# Reading an antibody interface on an ABM domain-containing protein

The target is an ABM domain-containing protein from Simonsiella muelleri: MIGAVSDCSVPLENQAEFEKLMSDFIRYTRRQPGCIYYDFGRVAGNSTQYIVVQKWATEADLENYLADPEFRLKVMKIIKLAKDLLAVETFNLLI

The starting binder is an antibody Fv: VH: QVQLVQSGAEVKKPGSSVKVSCKASGGSSRVRGISWVRQAPGQGLEWMGSIGSLTGIANYAQKFQGRVTITADESTSTAYMELSSLRSEDTAVYYCARRTLVSLKHWGQGTLVTVSS VL: DIQMTQSPSSVSASVGDRVTITCRASQGVYIWLNWYQQKPGKAPKLLIYAYSNLQSGVPSRFSGSGSGTDFTLTISSLQPEDFATYYCQQLRRGGTFGQGTKVEIK

Predicted complex (target, then binder):
Amino acid sequence: MIGAVSDCSVPLENQAEFEKLMSDFIRYTRRQPGCIYYDFGRVAGNSTQYIVVQKWATEADLENYLADPEFRLKVMKIIKLAKDLLAVETFNLLI
Amino acid sequence: QVQLVQSGAEVKKPGSSVKVSCKASGGSSRVRGISWVRQAPGQGLEWMGSIGSLTGIANYAQKFQGRVTITADESTSTAYMELSSLRSEDTAVYYCARRTLVSLKHWGQGTLVTVSS
Amino acid sequence: DIQMTQSPSSVSASVGDRVTITCRASQGVYIWLNWYQQKPGKAPKLLIYAYSNLQSGVPSRFSGSGSGTDFTLTISSLQPEDFATYYCQQLRRGGTFGQGTKVEIK
């Protein structure tokens, strides 16, 4: 299994639209083959910081999702609202 | 607006080490997620490594594994790249750049490191 | 490391010419393919992100296309300010660059 985490900073004025686009993106992502878990939240004690947590059955499932043109279309809308969207960090889940 | 300001030019002897700094200001001050890229005179861009935005764990190009150390100090908003056992072929301009999900959008001004006897 | 093979190494062209630069990755890089322009003495400037998206402020004569491992940067009508070196870069794993393509005046 593959875990993934990422974070971003979203200015207050963009948060309503960001959360709307993220809701659509998450519905799309959760339907993808091998997606076990995909959620995001606002960091406790930090009003502009978000964390995304993911779990995928296999690396191949994650790679197929990333190759989907719809992934690109949706993520590009979201990244325009974030100030410092940072690289996604992936890891092997041992259990 | 994010700005990345690097330390000044350095002249080093073979066998020594160099540590280049990259300070983030003018917006988000985060320095985890910084990548380091060098360019020797008349040569192309060469990726050296980057530091993970959440974990703070550095990842290096195989060529530099064992000679390079990339760190970030969020309390001072400063990232560092240290290259050891310097050789004349390490003469280059060293850039820091802030990594995003999809690109290296913000670049420092570059730091010239000259290695000569 | 993912290897990036860029071609040609240089292009001799005139103002108004169409210029095409290709980049091939040794394995799939999906959306994580970027194009940069660099002029002498300056840091690289982002032109194209996610293989086909034009960075803000970049003229529309620049375009990117491609898939998985094979990517193309096109300048539809070369302008005097476009004489520079162009690099592709993958950010799928690490951040390796192609060796660059120098676009020179003919």

The site spans a helical face, running from Glu59 to Ile79, a loop from Asp84 to Val88, and strand residues including Asp7 and Glu89. Initially, VL lies mainly against the helical face, while VH covers the loop and strands. Numbering is sequential along each chain; antibody residues carry a VH or VL label, and unlabelled residues are the target's.

All structures and effects here are model predictions, untested by experiment. Each mutant is compared with the parent sequence, meaning the best design so far.

## VH L101F, VH V102T and VL I31L

What do these mutations do to binding? They are predicted to strengthen it, and this mutant becomes the parent sequence.

VH Phe101 keeps the leucine's backbone hydrogen bond with Leu85 and its packing against Leu85 and Val88, while also reaching Val75 and Ile79. VH Thr102 largely lets go of Ile79. VL Leu31 shifts from Arg72 to Phe71, and VL Ala50 and VL Ser52 gain hydrogen bonds to Arg72. Fuller hydrophobic packing plausibly helps, though no single mutation can be credited.

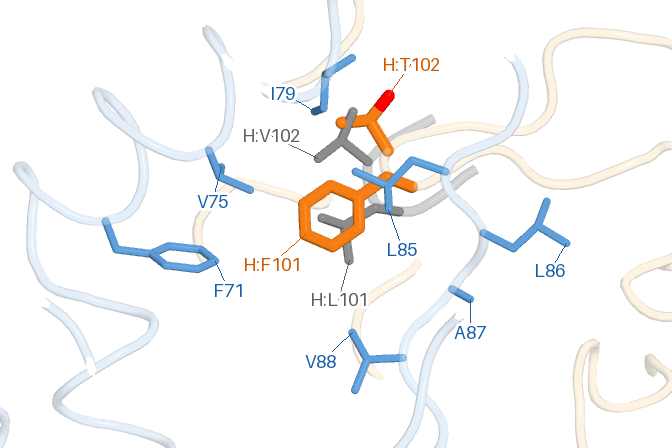
VH L101F and V102T beside Val75, Ile79, Leu85 and Val88, with old side chains gray, new ones orange and target residues blue. Here and below, any dashes link polar atoms that lie close in one sampled model; the text goes by what most predictions agree on, which may be fewer bonds.

## VH F101G

Would this mutation be worth keeping? No, predicted binding declines.

Glycine has no side chain to fill the hydrophobic patch, and only grazes the loop. The pose shifts, losing the Leu85 backbone bond and the salt bridges to Asp7 and Asp84. This suggests that the CDR-H3 ring helps seat the whole antibody.

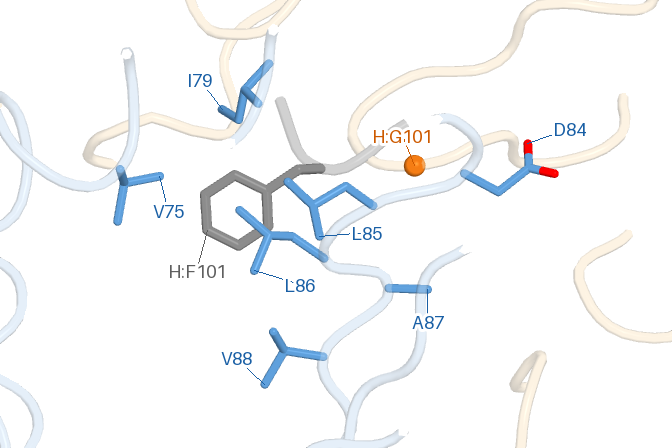
VH F101G with Val75, Ile79, Leu85 and Val88.

## VH S28N and VL Y51R

Is this a better binder, a worse one or an equivalent? It is predicted to be far worse.

In the parent sequence, VH Ser28 just brushes Asp84 and VL Tyr51 rests against Arg72. The mutant has no reliable pose. Putting arginine beside Arg72 could cause repulsion, but that remains a guess.

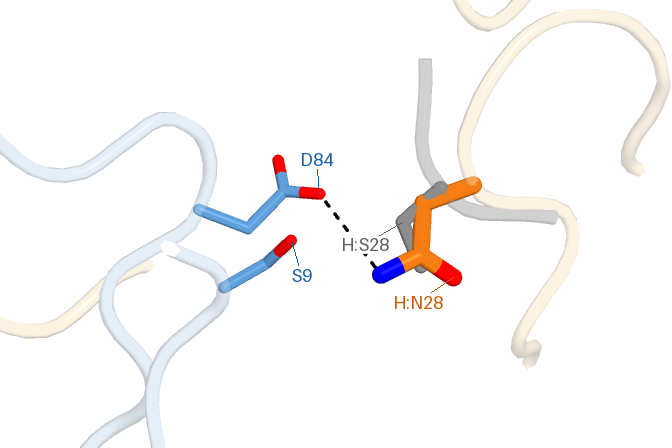
VH S28N with Ser9 and Asp84.

## VH R30N, VH F101Y and VL W32Y

How do these mutations affect binding? They weaken it greatly in the model.

VH Asn30 cannot keep the arginine's salt bridge with Asp7. VH Tyr101 holds Ile79 and Leu85 but loses Val75 and Val88, perhaps because its hydroxyl suits this nonpolar patch poorly. VL Tyr32 gives up the tryptophan's packing against Leu66 and Phe71. Any of these losses could contribute.

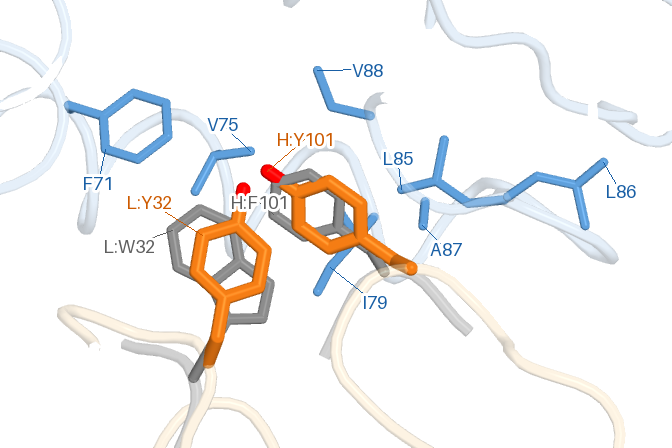
VH F101Y and VL W32Y with Phe71, Val75, Ile79, Leu85 and Val88.

## VH F101L and VL S52D

If this pair were adopted, would it help? No, predicted binding falls sharply.

VL Asp52 turns a hydrogen bond with Arg72 into a salt bridge, but neighbouring VL Asn53 loses its own bond to that residue. VH Leu101 no longer reaches Val75 or Val88. The new charge pair apparently cannot offset what is lost.

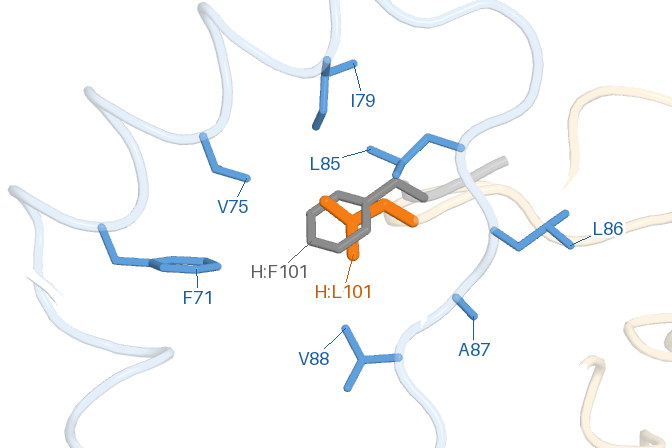
VH F101L with Val75, Ile79, Leu85 and Val88.

## VH V31T

Better, worse or equivalent? Equivalent, by prediction, so the parent sequence stays.

Neither valine nor the similarly shaped threonine makes a lasting target contact from this CDR-H1 position, which probably explains the indifference.

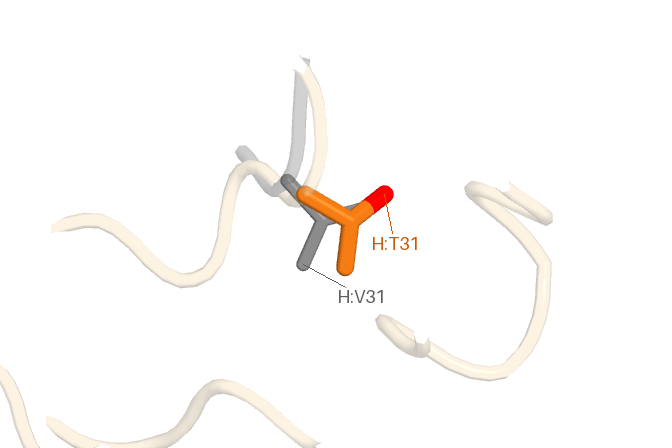
VH V31T, with no target residue near enough to draw.

## VL R92F

What does this mutation do to binding? It strengthens predicted binding and is carried forward.

This CDR-L3 position exchanges a salt bridge with Glu63 for packing against Leu66. Exposed salt bridges compete with water, so covering a leucine with an aromatic ring may be worth more.

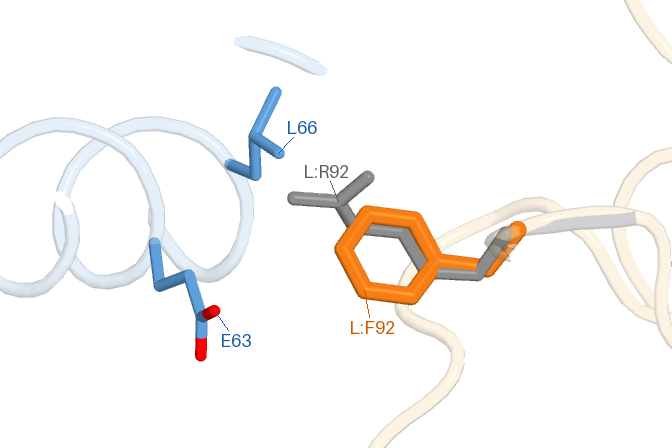
VL R92F with Glu63 and Leu66.

## VH G27S and VH R30K

Are these worth keeping? Not especially; predicted binding barely changes, and they are left behind.

VH Ser27 adds a backbone hydrogen bond to Lys83 where glycine had no stable contact. VH Lys30 preserves the Asp7 salt bridge but loses the arginine's contact with Leu86. The effects may be small or may cancel.

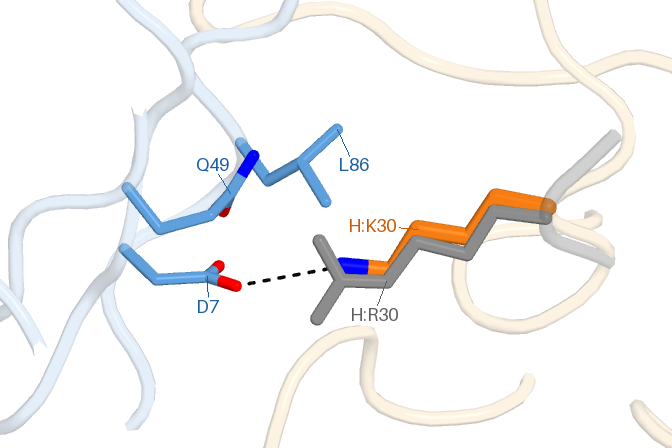
VH R30K with Asp7, Gln49 and Leu86.

## VH R30H and VL Y51F

How does this mutant compare? It is a better binder in the model and becomes the parent sequence.

VH His30 hydrogen-bonds to Asp84, while VH Arg32 takes over the Asp7 salt bridge and Leu86 packing. VL Phe51 loses the tyrosine's hydrogen bond to Arg72 but still lies against it. Engaging both aspartates from CDR-H1 may explain the gain, although neither mutation is tested alone.

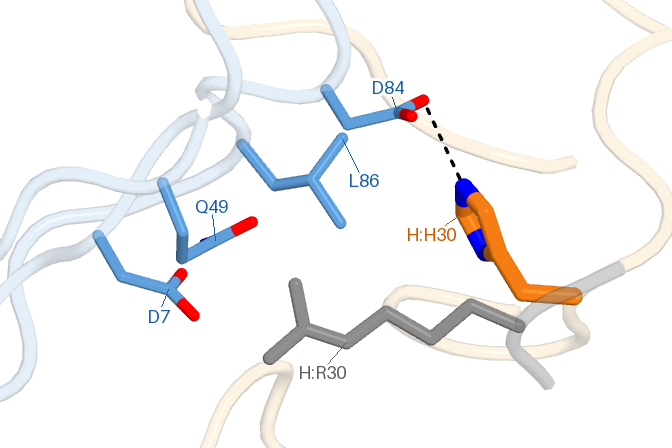
VH R30H with Asp7, Asp84 and Leu86.

## VL F92V

What happens to binding here? It is predicted to weaken greatly.

With valine replacing the ring against Leu66, no dependable pose emerges. Hydrophobicity alone seems insufficient; a short, branched side chain may lack the reach.

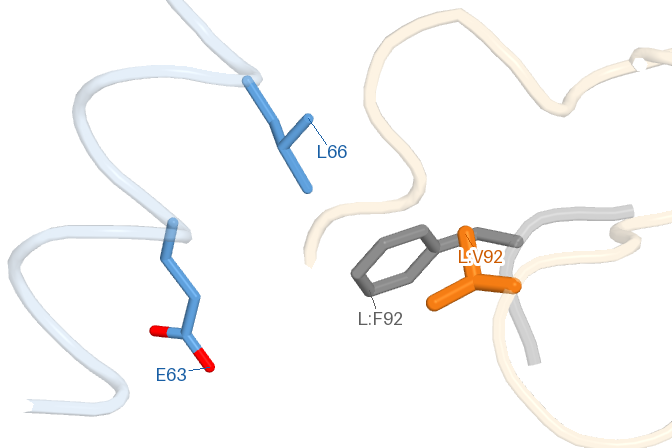
VL F92V with Glu63 and Leu66.

## VL Y30E and VL L31F

Would these CDR-L1 mutations be worth adopting? No, computed binding declines steeply.

In the parent sequence, VL Tyr30 hydrogen-bonds to Glu63 and covers Leu66 and Ala67, while VL Leu31 contacts Phe71 and Arg72. The mutant's placement is uncertain. Glutamate might repel Glu63, and phenylalanine might crowd the helix.

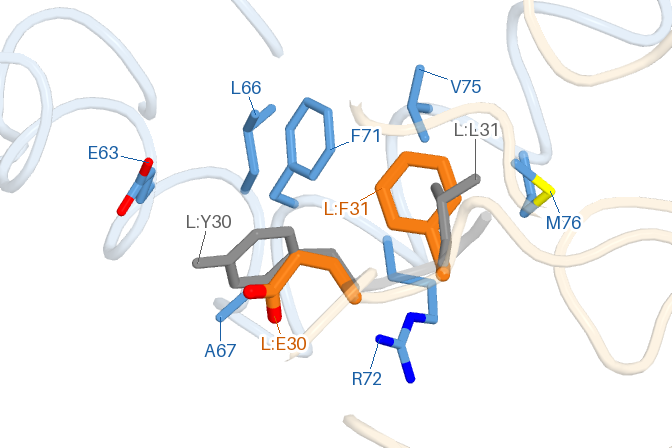
VL Y30E and L31F with Glu63, Leu66, Ala67, Phe71 and Arg72.

## VH R32D

Does this give a better, worse or equivalent binder? A far worse one, the model predicts.

VH Asp32 still touches Leu86, but the Asp7 salt bridge disappears, as do the hydrogen bonds from VH Ser28 and VH His30 to Asp84. A negative charge near these aspartates probably unsettles CDR-H1.

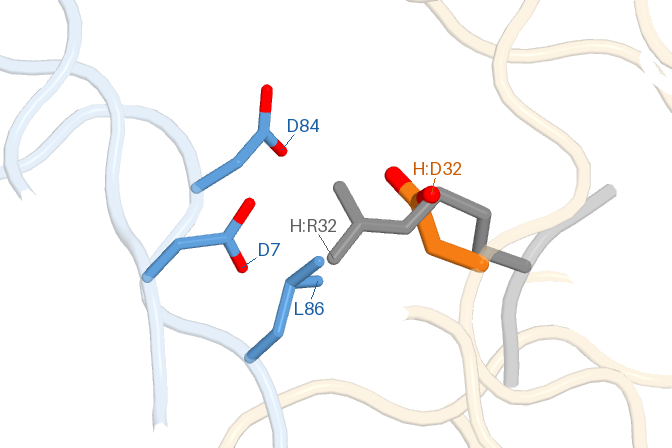
VH R32D with Asp7, Asp84 and Leu86.

## VL Y30W, VL S52N and VL F92R

What do these mutations do to binding? They weaken it severely in the prediction.

They replace the tyrosine that bonds to Glu63, the serine that bonds to Arg72 and the phenylalanine against Leu66. Without a trustworthy pose, there are no new contacts to show which matters most.

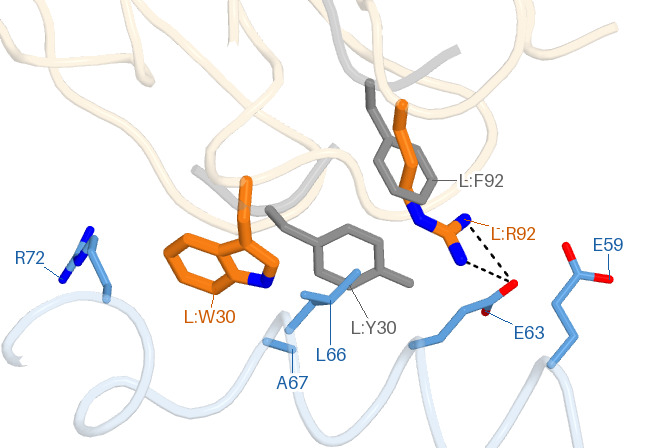
VL Y30W and F92R with Glu59, Glu63, Leu66 and Ala67.

## VH S53V, VL L31I and VL W32F

Should this set be kept? No, predicted binding drops a long way.

VH Val53 keeps its backbone bond to Glu89 but moves from Leu86 toward Ala87, and CDR-H1 loses its hydrogen bonds to Asp84. VL Ile31 preserves the leucine's contacts. VL Phe32, smaller than tryptophan, loses Leu66 and Phe71. Both chains give something up, so the cause is unclear.

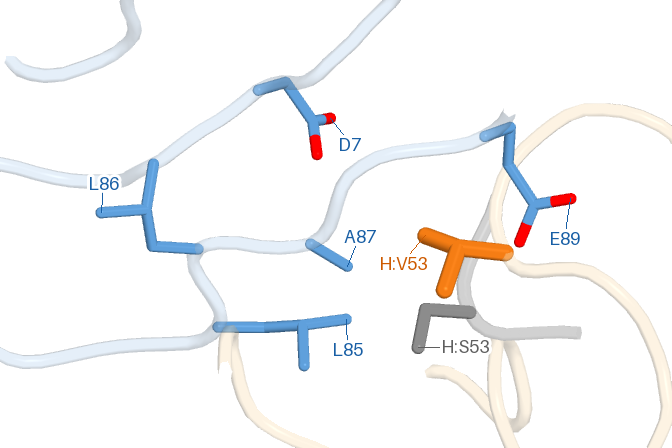
VH S53V with Leu86, Ala87 and Glu89.

## VL W32F and VL S52D

Better binder, worse binder or equivalent? Much worse, as modelled.

VL Phe32 again fails to hold Leu66 and Phe71. VL Asp52 forms a salt bridge with Arg72, but VL Leu31 and VL Ala50 lose their contacts with that arginine. The shared loss of tryptophan is suggestive, though never isolated.

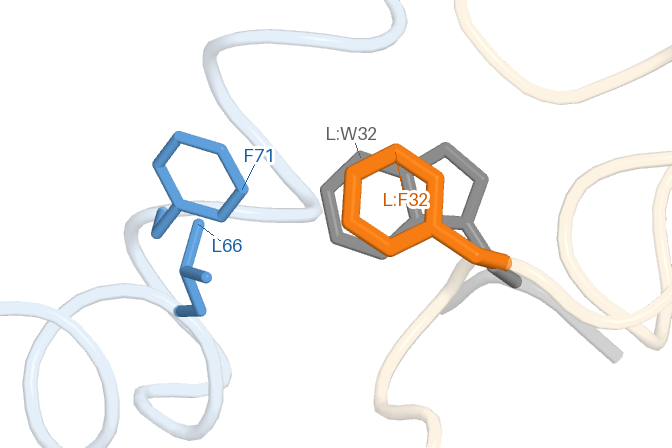
VL W32F with Leu66 and Phe71.

## VL F92R

What does this reversion do to binding? It greatly weakens predicted binding.

The Glu63 salt bridge returns at the expense of Leu66 packing, and VH Arg99 also loses its packing against Leu86. This single mutation supports the inference that the position prefers a ring to a charge.

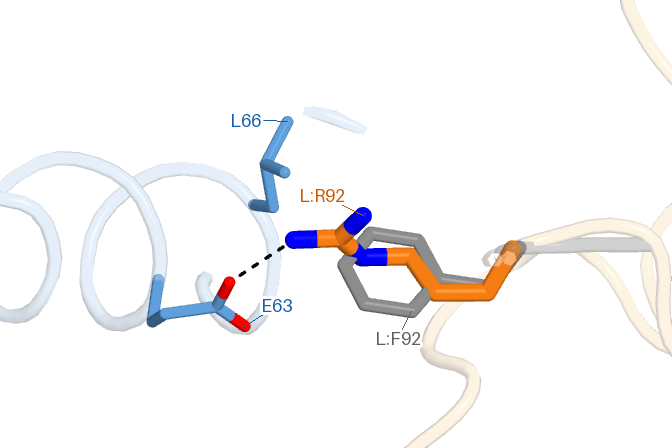
VL F92R with Glu63 and Leu66.

## VH F101L and VL F51S

Would this pair be worth keeping? No, expected binding declines sharply.

It removes the VH ring against Val75, Ile79 and Leu85, and the VL ring against Arg72. No convincing pose results. Lost packing is a plausible cause, but the two contributions cannot be separated.

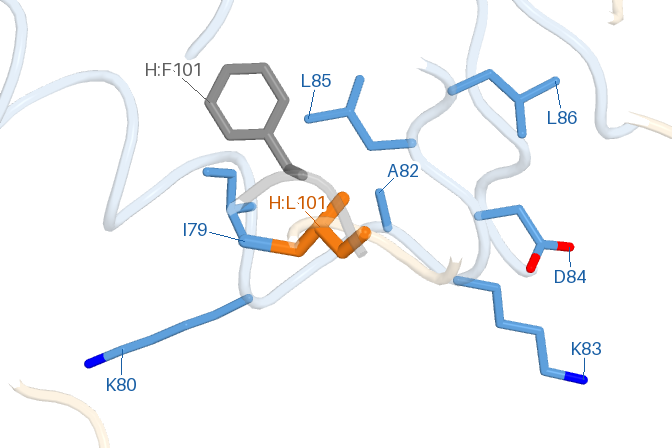
VH F101L with Ile79, Asp84, Leu85 and Leu86.

## What this target wants

The best design carries VH R30H, L101F and V102T with VL I31L, Y51F and R92F. It is predicted to bind far better than the start, with a confidently modelled interface.

Its sequence is: VH: QVQLVQSGAEVKKPGSSVKVSCKASGGSSHVRGISWVRQAPGQGLEWMGSIGSLTGIANYAQKFQGRVTITADESTSTAYMELSSLRSEDTAVYYCARRTFTSLKHWGQGTLVTVSS VL: DIQMTQSPSSVSASVGDRVTITCRASQGVYLWLNWYQQKPGKAPKLLIYAFSNLQSGVPSRFSGSGSGTDFTLTISSLQPEDFATYYCQQLFRGGTFGQGTKVEIK

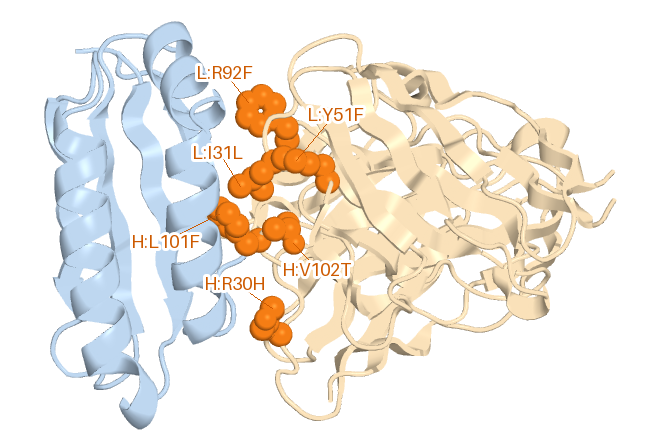
The final complex, with the target pale blue, the binder pale orange and side chains that differ from the start as orange spheres.

The predictions favor aromatic side chains over the target's hydrophobic patches: VH Phe101 against Val75, Ile79 and Leu85, and VL Phe92 against Leu66. They also favor a positive charge near Asp7, supplied by VH Arg32. These preferences have support from single mutations.

Less directly, they favor keeping VL Trp32 against Leu66 and Phe71, VL Tyr30 beside Glu63, and a ring at VL position 51 against Arg72, with neutral hydrogen-bonding neighbours. The best design also retains hydrogen bonds from VH Ser28 and VH His30 to Asp84, CDR-H2 bonds to Glu89, and VL Arg93 salt bridges with Glu59 and Glu63.

The predictions argue against shrinking the aromatic anchors, placing an acid near Asp7, or giving up hydrophobic packing to gain a salt bridge.